Side-chain replacements in a minibinder against an OmpR/PhoB-type domain

The target was an OmpR/PhoB-type domain-containing protein from a Ktedonobacteraceae bacterium.

Target sequence: MSQQFKYFQLHPLLAETTHLILNYDQGILSLVVGEEILEQQLLSPSEMYVIDALLKNYPEYCPYEAVLAAMTGKSIDACREKVLWGLEEGTVDVVMRPVRNLLGRCRLKLRPFGIEIKSLVHMGYLLVPLKRKSGARVNFSTLERVEKK

Starting binder sequence: MIEKYTDKEIDIIFNAMYEHHEEQQKEIIEEYENSDVDEAIIVLNAIIRKYKKILKILKQEKDKKKRKRYIKDMKSMIKEYEYYLEQVKKR

Modelled complex:
């Protein structure tokens, strides 16, 4: 029958005692600490499917084809073929353009949970902590180079 | 979750990765100069986990002169990102 709830612990994106609950029937995403609900957001069906895909892939990035499949309802195989063609032709931006507004809405819905959607060029999308201010920077200028062959 | 890549699809993926590898690395490094350590760790781990999955898929095929090169290159990319991850963790 229907999946009513799914729990996402998302460590280290969220603290160990914190998790999200997605209610598929109502389209409600809840932030829970212990037994207390600290935040809730109502999701449209499209937002729910895309956010579900992002959450299911965490801690990995969500590939472009998974977001397309979530938005369109088409098979992952069909969406993968479009993305691979876009990668080959250098037109991935065109392939992904239809999801741009929806991802923007998803970003707004995730901000109250302290979560941001980061775009990884030519890979897909990843959930990361919402940044308040510049923190410590990684200084890669002192790292050893690795030569590619 | 299935690993049903044809040889043509693997070629397309690797050609795209080879063409953009240096650009992707530079963008990741530059973004992390302005990000906090927690974001950098999350992003690097996400990339490493995905690449290890691809490596597992490549290793499942036995007839693989071409895949042996892809396997070598994927291992090299994983080692490079693991090195960056270790440097980030030291902060």
């Amino acid at each position: 029958m229907s999946q009513q709830f799914k729990y996402f612990q998302l460590h280290p994106l969220l603290a160990e005692t914190t998790h999200l609950i997605l209610n598929y029937d109502q389209g409600i995403l809840s932030l829970v600490v212990g037994e207390e609900i600290l935040e809730q957001q109502l999701l449209s069906p499209s937002e729910m499917y895309v956010i579900d895909a992002l959450l299911k892939n965490y801690p990995e990035y969500c590939p472009y084809e998974a977001v397309l499949a979530a938005m369109t309802g088409k098979s992952i195989d069909a969406c993968r073929e479009k993305v691979l063609w876009g990668l080959e032709e250098g037109t991935v931006d065109v392939v992904m353009r239809p999801v741009r507004n929806l991802l923007g809405r998803c970003r707004l819905k995730l901000r109250p949970f302290g979560i941001e959607i980061k775009s990884l060029v030519h890979m897909g999308y990843l959930l990361v902590p919402l940044k308040r201010k510049s923190g410590a920077r990684v200084n890669f200028s002192t790292l050893e180079r690795v030569e590619k062959k | 979750m299935i690993e049903k890549y044809t040889d043509k699809e693997i070629d397309i993926i690797f050609n795209a990765m080879y063409e953009h590898h240096e650009e992707q690395q530079k963008e990741i490094i530059e973004e992390y100069e302005n990000s906090d350590v927690d974001e950098a760790i999350i992003v690097l781990n996400a990339i490493i986990r995905k690449y290890k999955k691809i490596l597992k898929i490549l290793k499942q095929e036995k007839d693989k002169k071409k895949r042996k090169r892809y396997i070598k290159d994927m291992k090299s990319m994983i080692k490079e990102y693991e090195y960056y991850l270790e440097q980030v963790k030291k902060r």

All structures and binding effects described here were computed, and none was measured.

1. The predicted verdict on Lys53Arg was neutral. In binder helix 2, lysine had lain against the target's Glu60 and formed a salt bridge with it. Arginine kept the bridge in a shifted pose, suggesting that either positive side chain could serve. The starting binder remained the working design.

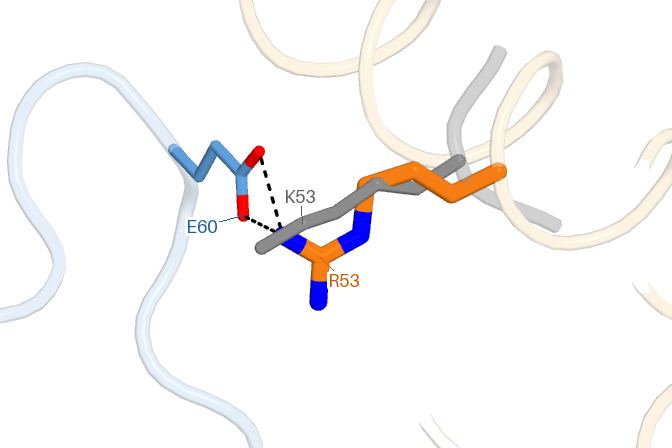
Lys53Arg beside target Glu60, with the old side chain in gray, the new one in orange and target residues in blue. These views use one predicted model apiece and draw its polar contacts as dashes; the discussion ignores those that don't recur across predictions.

2. Ile42Arg appeared to hurt predicted binding. The isoleucine, in helix 2, had rested on the target's Pro12 and Pro129, whereas the arginine candidate could not be placed reliably on the target. A long, charged side chain probably suited these nonpolar rings poorly, and isoleucine was retained.

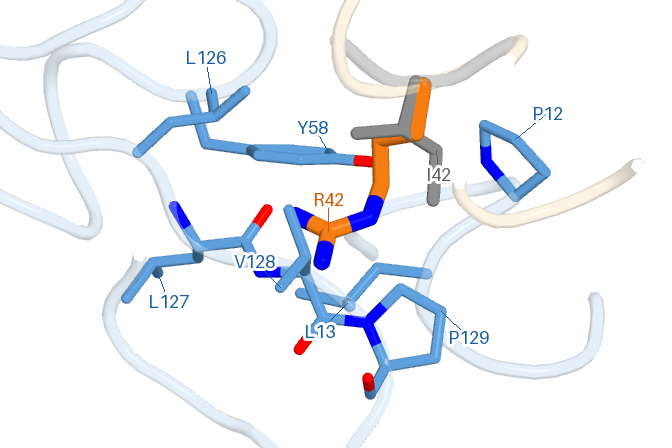
Ile42Arg laid onto the earlier pose, near target Pro12, Leu13, Leu126 and Pro129.

3. Predicted affinity after His20Val stood above that of the working design. Both side chains reached from helix 1 to the target's His122. With valine the pose shifted: binder Ala16 gained packing and a backbone hydrogen bond with His122, although binder Ile42 left target Pro12. The smaller residue may have let the helix settle closer. This candidate became the working design.

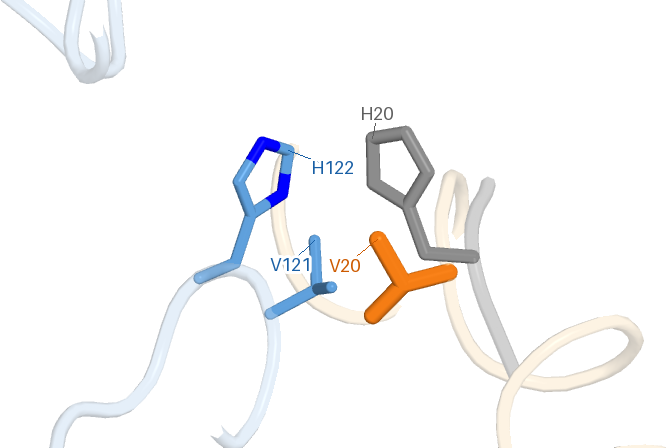
His20Val beside target Val121 and His122.

4. Introduced together, Glu9Arg/Glu31Asn were a setback for modelled binding, and neither was kept. In helix 1, Arg9 preserved the contact with target Leu84 and added a salt bridge to target Glu81, while Asn31 gave up the bridge to target Lys118. The binder also moved, parting its Gln24 from target Met123. The lost charge pair may have mattered, but the two replacements were not tested separately.

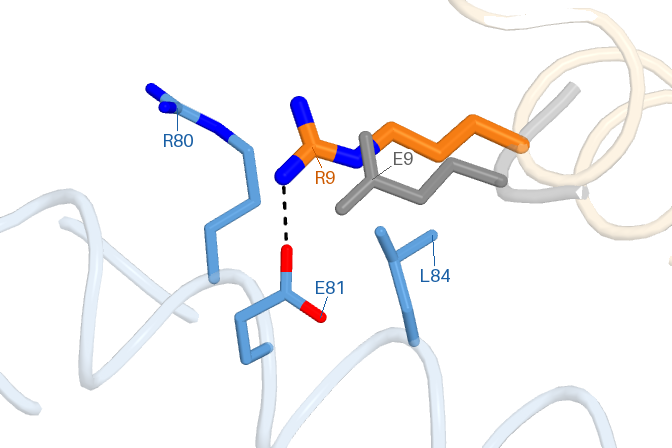
Glu9Arg beside target Arg80, Glu81 and Leu84.

5. Against the working design, Ala46Glu was predicted to be far worse. The alanine's methyl group had fitted against target Leu126 from helix 2, and with glutamate no dependable binding arrangement emerged. The site probably lacked room for a larger residue, and the target's nearby Glu60 may also have repelled the new charge. Alanine stayed.

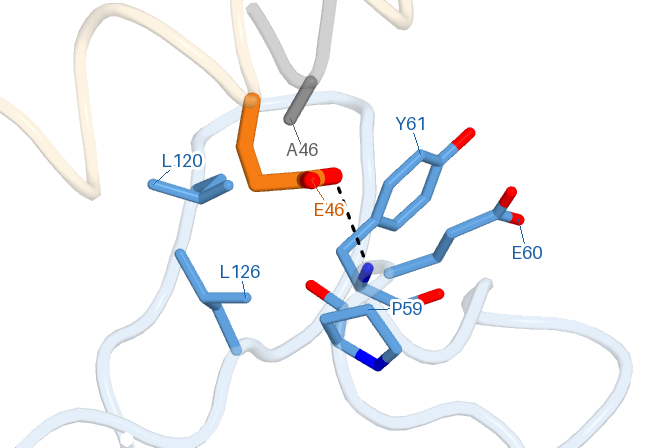
Ala46Glu among target Pro59, Glu60, Tyr61, Leu120 and Leu126.

6. The Ile47Val candidate's predicted affinity decreased. Valine, one carbon shorter, still touched target Met123 from helix 2, but the pose changed and binder Gln24 lost its contact with the same methionine. Isoleucine presumably filled this nonpolar junction more completely, and it was kept.

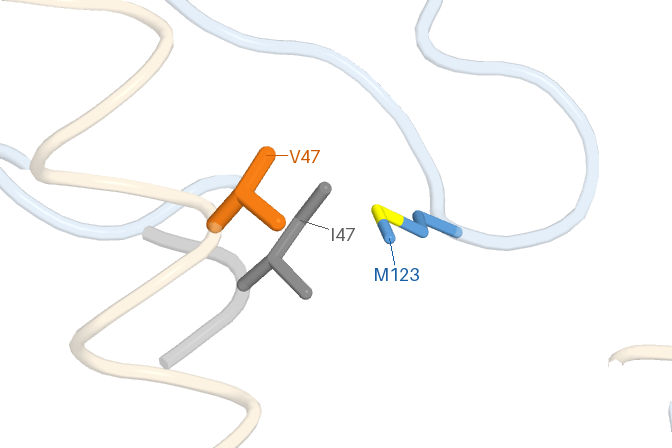
Ile47Val beside target Met123.

7. The computed verdict on Ala16Thr was a loss. Alanine in helix 1 had supplied packing and a backbone hydrogen bond to target His122; threonine lost both and only grazed target Leu84 and Leu87. The shifted binder made new polar contacts elsewhere, but its Ile12 left target Leu87 and its Ile42 left target Leu13. A branched side chain seemed too bulky for this close approach, so alanine remained.

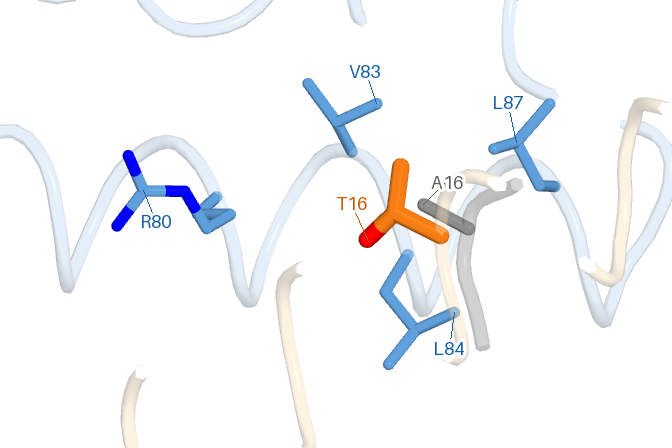
Ala16Thr, with the old binder laid onto the new pose, near target Arg80, Val83, Leu84 and Leu87.

8. Ile12Phe/Glu39Gln appeared to hurt predicted binding severely. Ile12, in helix 1, had nestled against target Leu84, Leu87 and Glu88, while Glu39, in helix 2, had paired with target Lys118 and touched Val128. The candidate yielded no trustworthy complex and was discarded. Crowding by the aromatic ring, loss of the charge, or both could have been responsible.

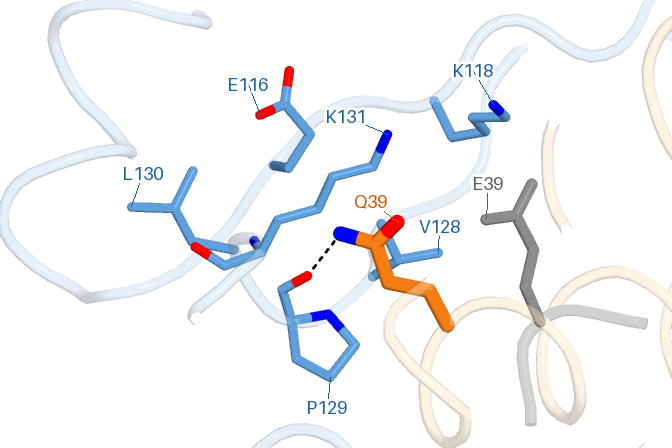
Glu39Gln near target Lys118, Val128, Pro129 and Lys131.

9. Predicted affinity after Val37Ile stood about level with that of the working design. Neither residue made a lasting contact from this helix 2 position, so the extra carbon apparently had nothing to engage. Elsewhere, binder Glu3 gained a salt bridge to target Arg80 and binder Gln24 left target Met123. The replacement was not adopted.

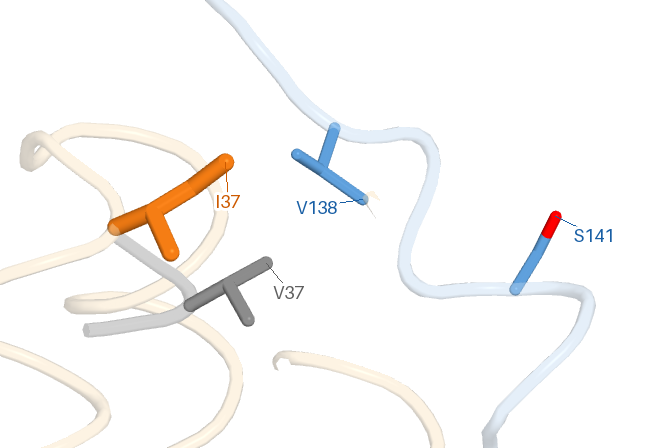
Val37Ile with target Val138 and Ser141.

10. Introduced into this binder, Tyr32Ala/Asp38Leu was a large improvement in predicted binding. Position 32, in helix 1, had no persistent target contact before or after. In helix 2, however, leucine reached target Pro12 and Pro129, which aspartate had not engaged, and binder Ile42 regained Pro12. Better nonpolar cover of the prolines was a plausible explanation, although neither replacement was tested alone. Both entered the working design.

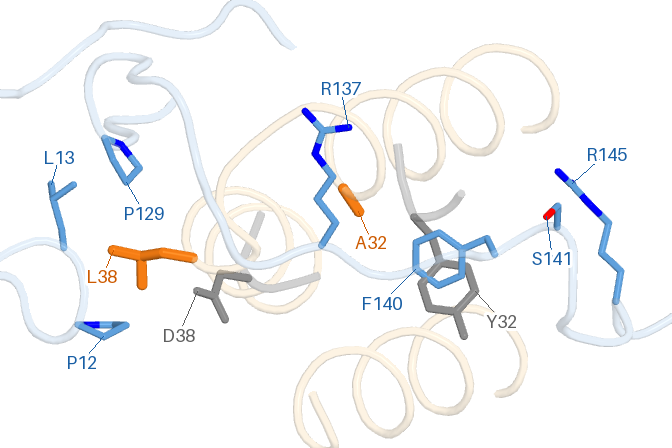
Asp38Leu and Tyr32Ala with target Pro12, Leu13, Pro129, Arg137 and Phe140.

11. Compared with the working design, Tyr83Lys was roughly equivalent in the predictions. Neither side chain held on to the target from helix 3. A salt bridge appeared between binder Lys50 and target Glu60 without evident benefit, and tyrosine was retained.

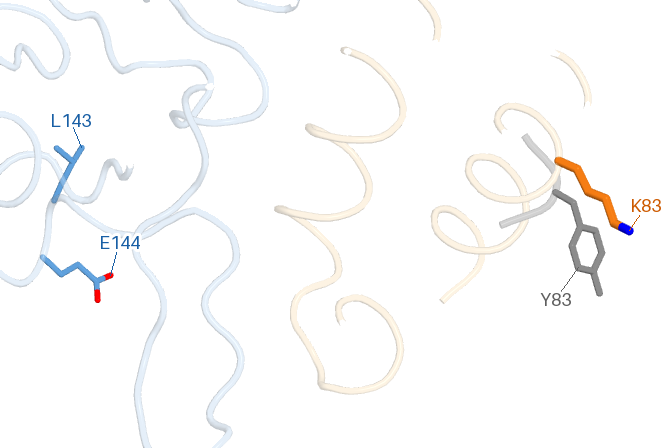
Tyr83Lys with target Leu143 and Glu144.

12. The Glu33Arg candidate's predicted affinity was essentially maintained. Reversing this helix 1 charge probably mattered little because neither residue had a stable partner on the target. Binder Glu19 picked up a contact with target His122, but the working design stayed as it was.

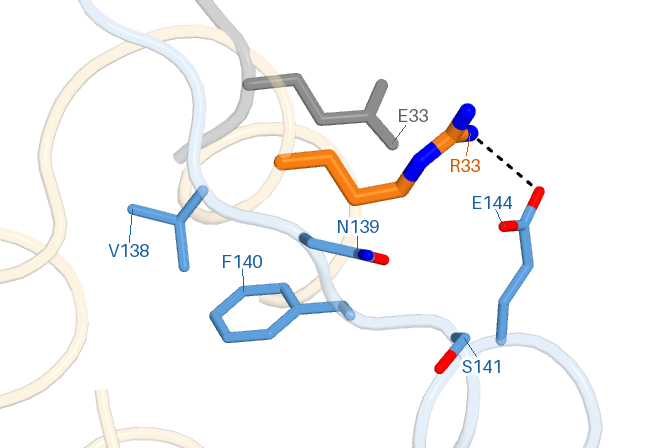
Glu33Arg with target Val138, Asn139, Phe140 and Glu144.

13. The modelled verdict on Tyr83Ile was neutral. Like tyrosine and lysine, isoleucine found no regular contact with the target. Similar results for aromatic, charged and aliphatic residues suggested that this helix 3 position contributed little to recognition, and it was left unchanged.

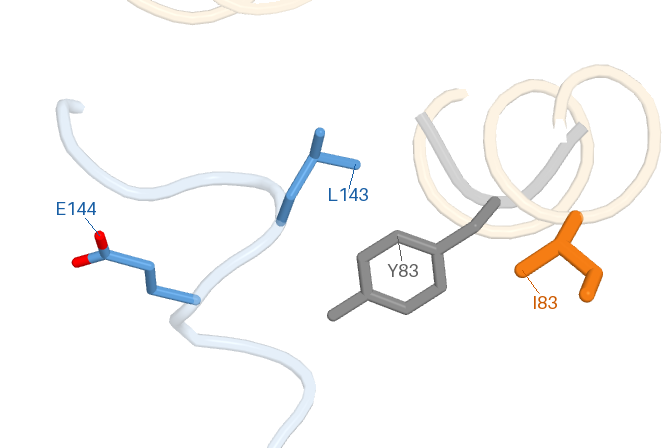
Tyr83Ile with target Leu143 and Glu144.

14. Ala46Leu appeared to hurt predicted binding greatly. Alanine had touched target Glu60 and Leu126; leucine kept Leu126 and reached Tyr58 and Pro59 instead of Glu60. Although the displaced binder gained some other contacts, its Leu38 came away from target Pro12 and Pro129, and its Gln24 from target Met123. Since both glutamate and leucine had fared badly here, size was the likeliest common cause. Alanine was kept.

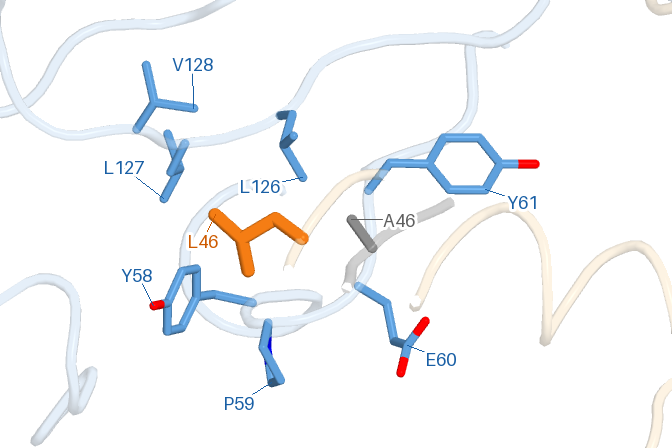
Ala46Leu among target Tyr58, Pro59, Glu60, Tyr61 and Leu126.

15. Predicted affinity after Ser35Gly stood above that of the working design, and the replacement was carried forward. Neither residue engaged the target from the loop between helices 1 and 2. The salt bridge to target Lys131 passed from binder Glu31 to binder Asp36, and binder Glu19 met target His122. Glycine can adopt backbone angles unfavorable to serine and may have eased the turn, but the contacts alone did not establish a cause.

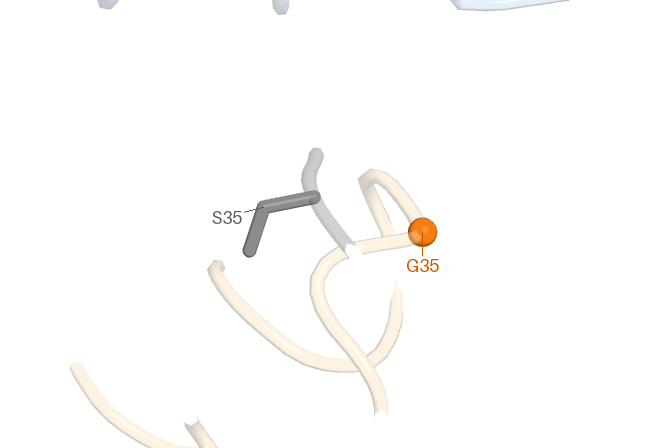
Ser35Gly, with the old binder laid onto the new pose and no target residue close enough to be drawn.

16. Introduced into this binder, Glu31Asp was a neutral change for computed binding. The shorter acid still bridged from helix 1 to target Lys118, suggesting some latitude in length when the charge was preserved. Binder Asp36 lost its bridge to target Lys131 at no apparent cost. Glutamate remained in place.

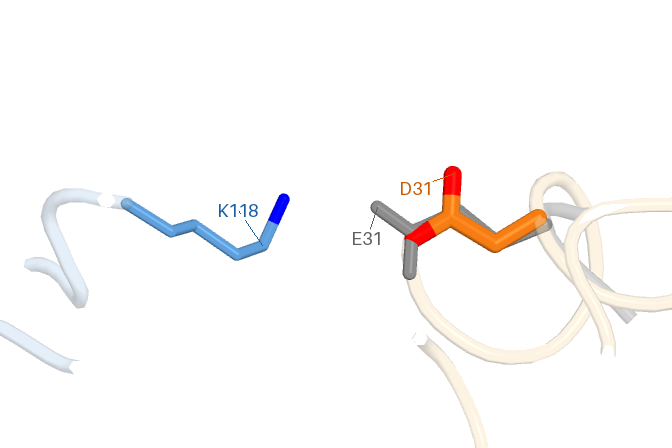
Glu31Asp, with the old binder laid onto the new pose, beside target Lys118.

17. Against the working design, Gln24His was predicted to be about equivalent. Histidine preserved the helix 1 contact with target Met123 and added a hydrogen bond to the backbone of target Val121. Such a bond may only have repaid the cost of displacing water, and glutamine was retained.

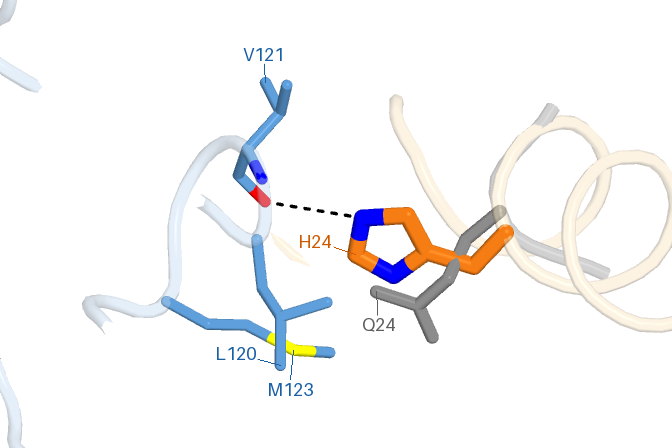
Gln24His, with the old binder laid onto the new pose, near target Leu120, Val121 and Met123.

18. The Asp36Gln candidate's predicted affinity was about maintained. Glutamine still lay against target Lys131 from the binder's loop but could not form the aspartate's salt bridge, while binder Glu33 gained a contact with target Phe140. This peripheral charge pair again seemed dispensable. The replacement was not taken up.

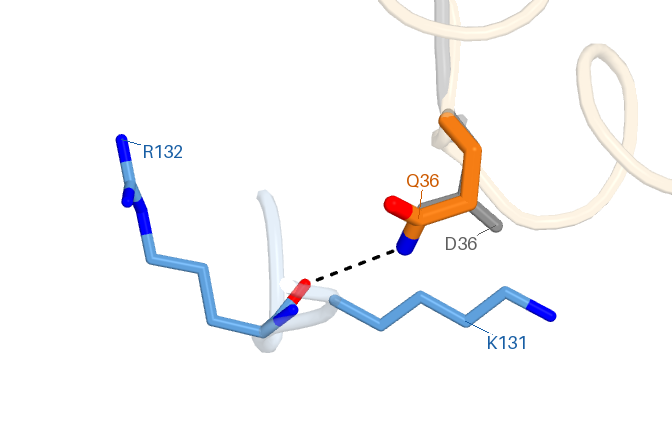
Asp36Gln, with the old binder laid onto the new pose, beside target Lys131 and Arg132.

The best design overall was candidate 15, which carried His20Val/Tyr32Ala/Ser35Gly/Asp38Leu. It was predicted to bind far better than the starting binder, and its interface was modelled with confidence.

Final binder sequence: MIEKYTDKEIDIIFNAMYEVHEEQQKEIIEEAENGDVLEAIIVLNAIIRKYKKILKILKQEKDKKKRKRYIKDMKSMIKEYEYYLEQVKKR

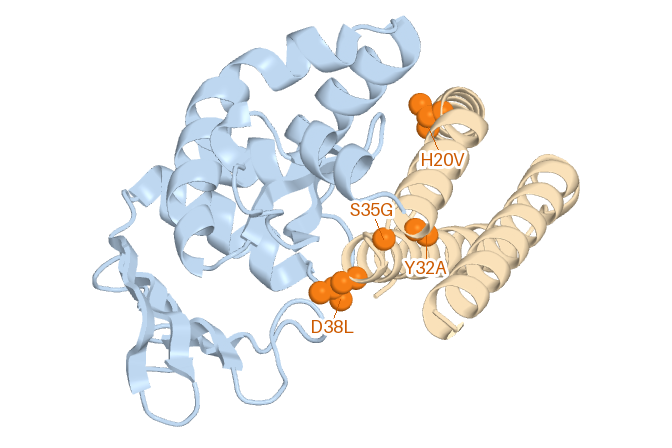
The whole final complex, with the target in pale blue, the binder in pale orange and the side chains that differ from the start as orange spheres.

The predictions favored closely fitted nonpolar side chains on the binder's first two helices. On helix 1, Ile12 and Ile13 covered target Leu84, while the small Ala16 and compact Val20 met target His122. On helix 2, Leu38 and Ile42 covered target Pro12 and Pro129, Val43 and Ala46 lay against target Leu126, and Ile47 and Tyr51 met target Met123. Glycine was preferred to serine in the connecting loop, at position 35.

Complementary charges bordered this surface in the favored model: binder Glu31 and Glu39 faced target Lys118, and binder Lys50 and Lys53 faced target Glu60. Aspartate at 31 and arginine at 53 served about equally well, whereas changes at binder positions 33, 36, 37 and 83 made little predicted difference.

The predictions argued against enlarging binder Ala46 or Ala16, shortening Ile47, or putting arginine in place of Ile42. Neutralizing either acid that faced target Lys118 also looked risky, although each was tested only alongside another replacement. Additional salt bridges and hydrogen bonds did not reliably raise predicted affinity, particularly when they came at the expense of existing packing.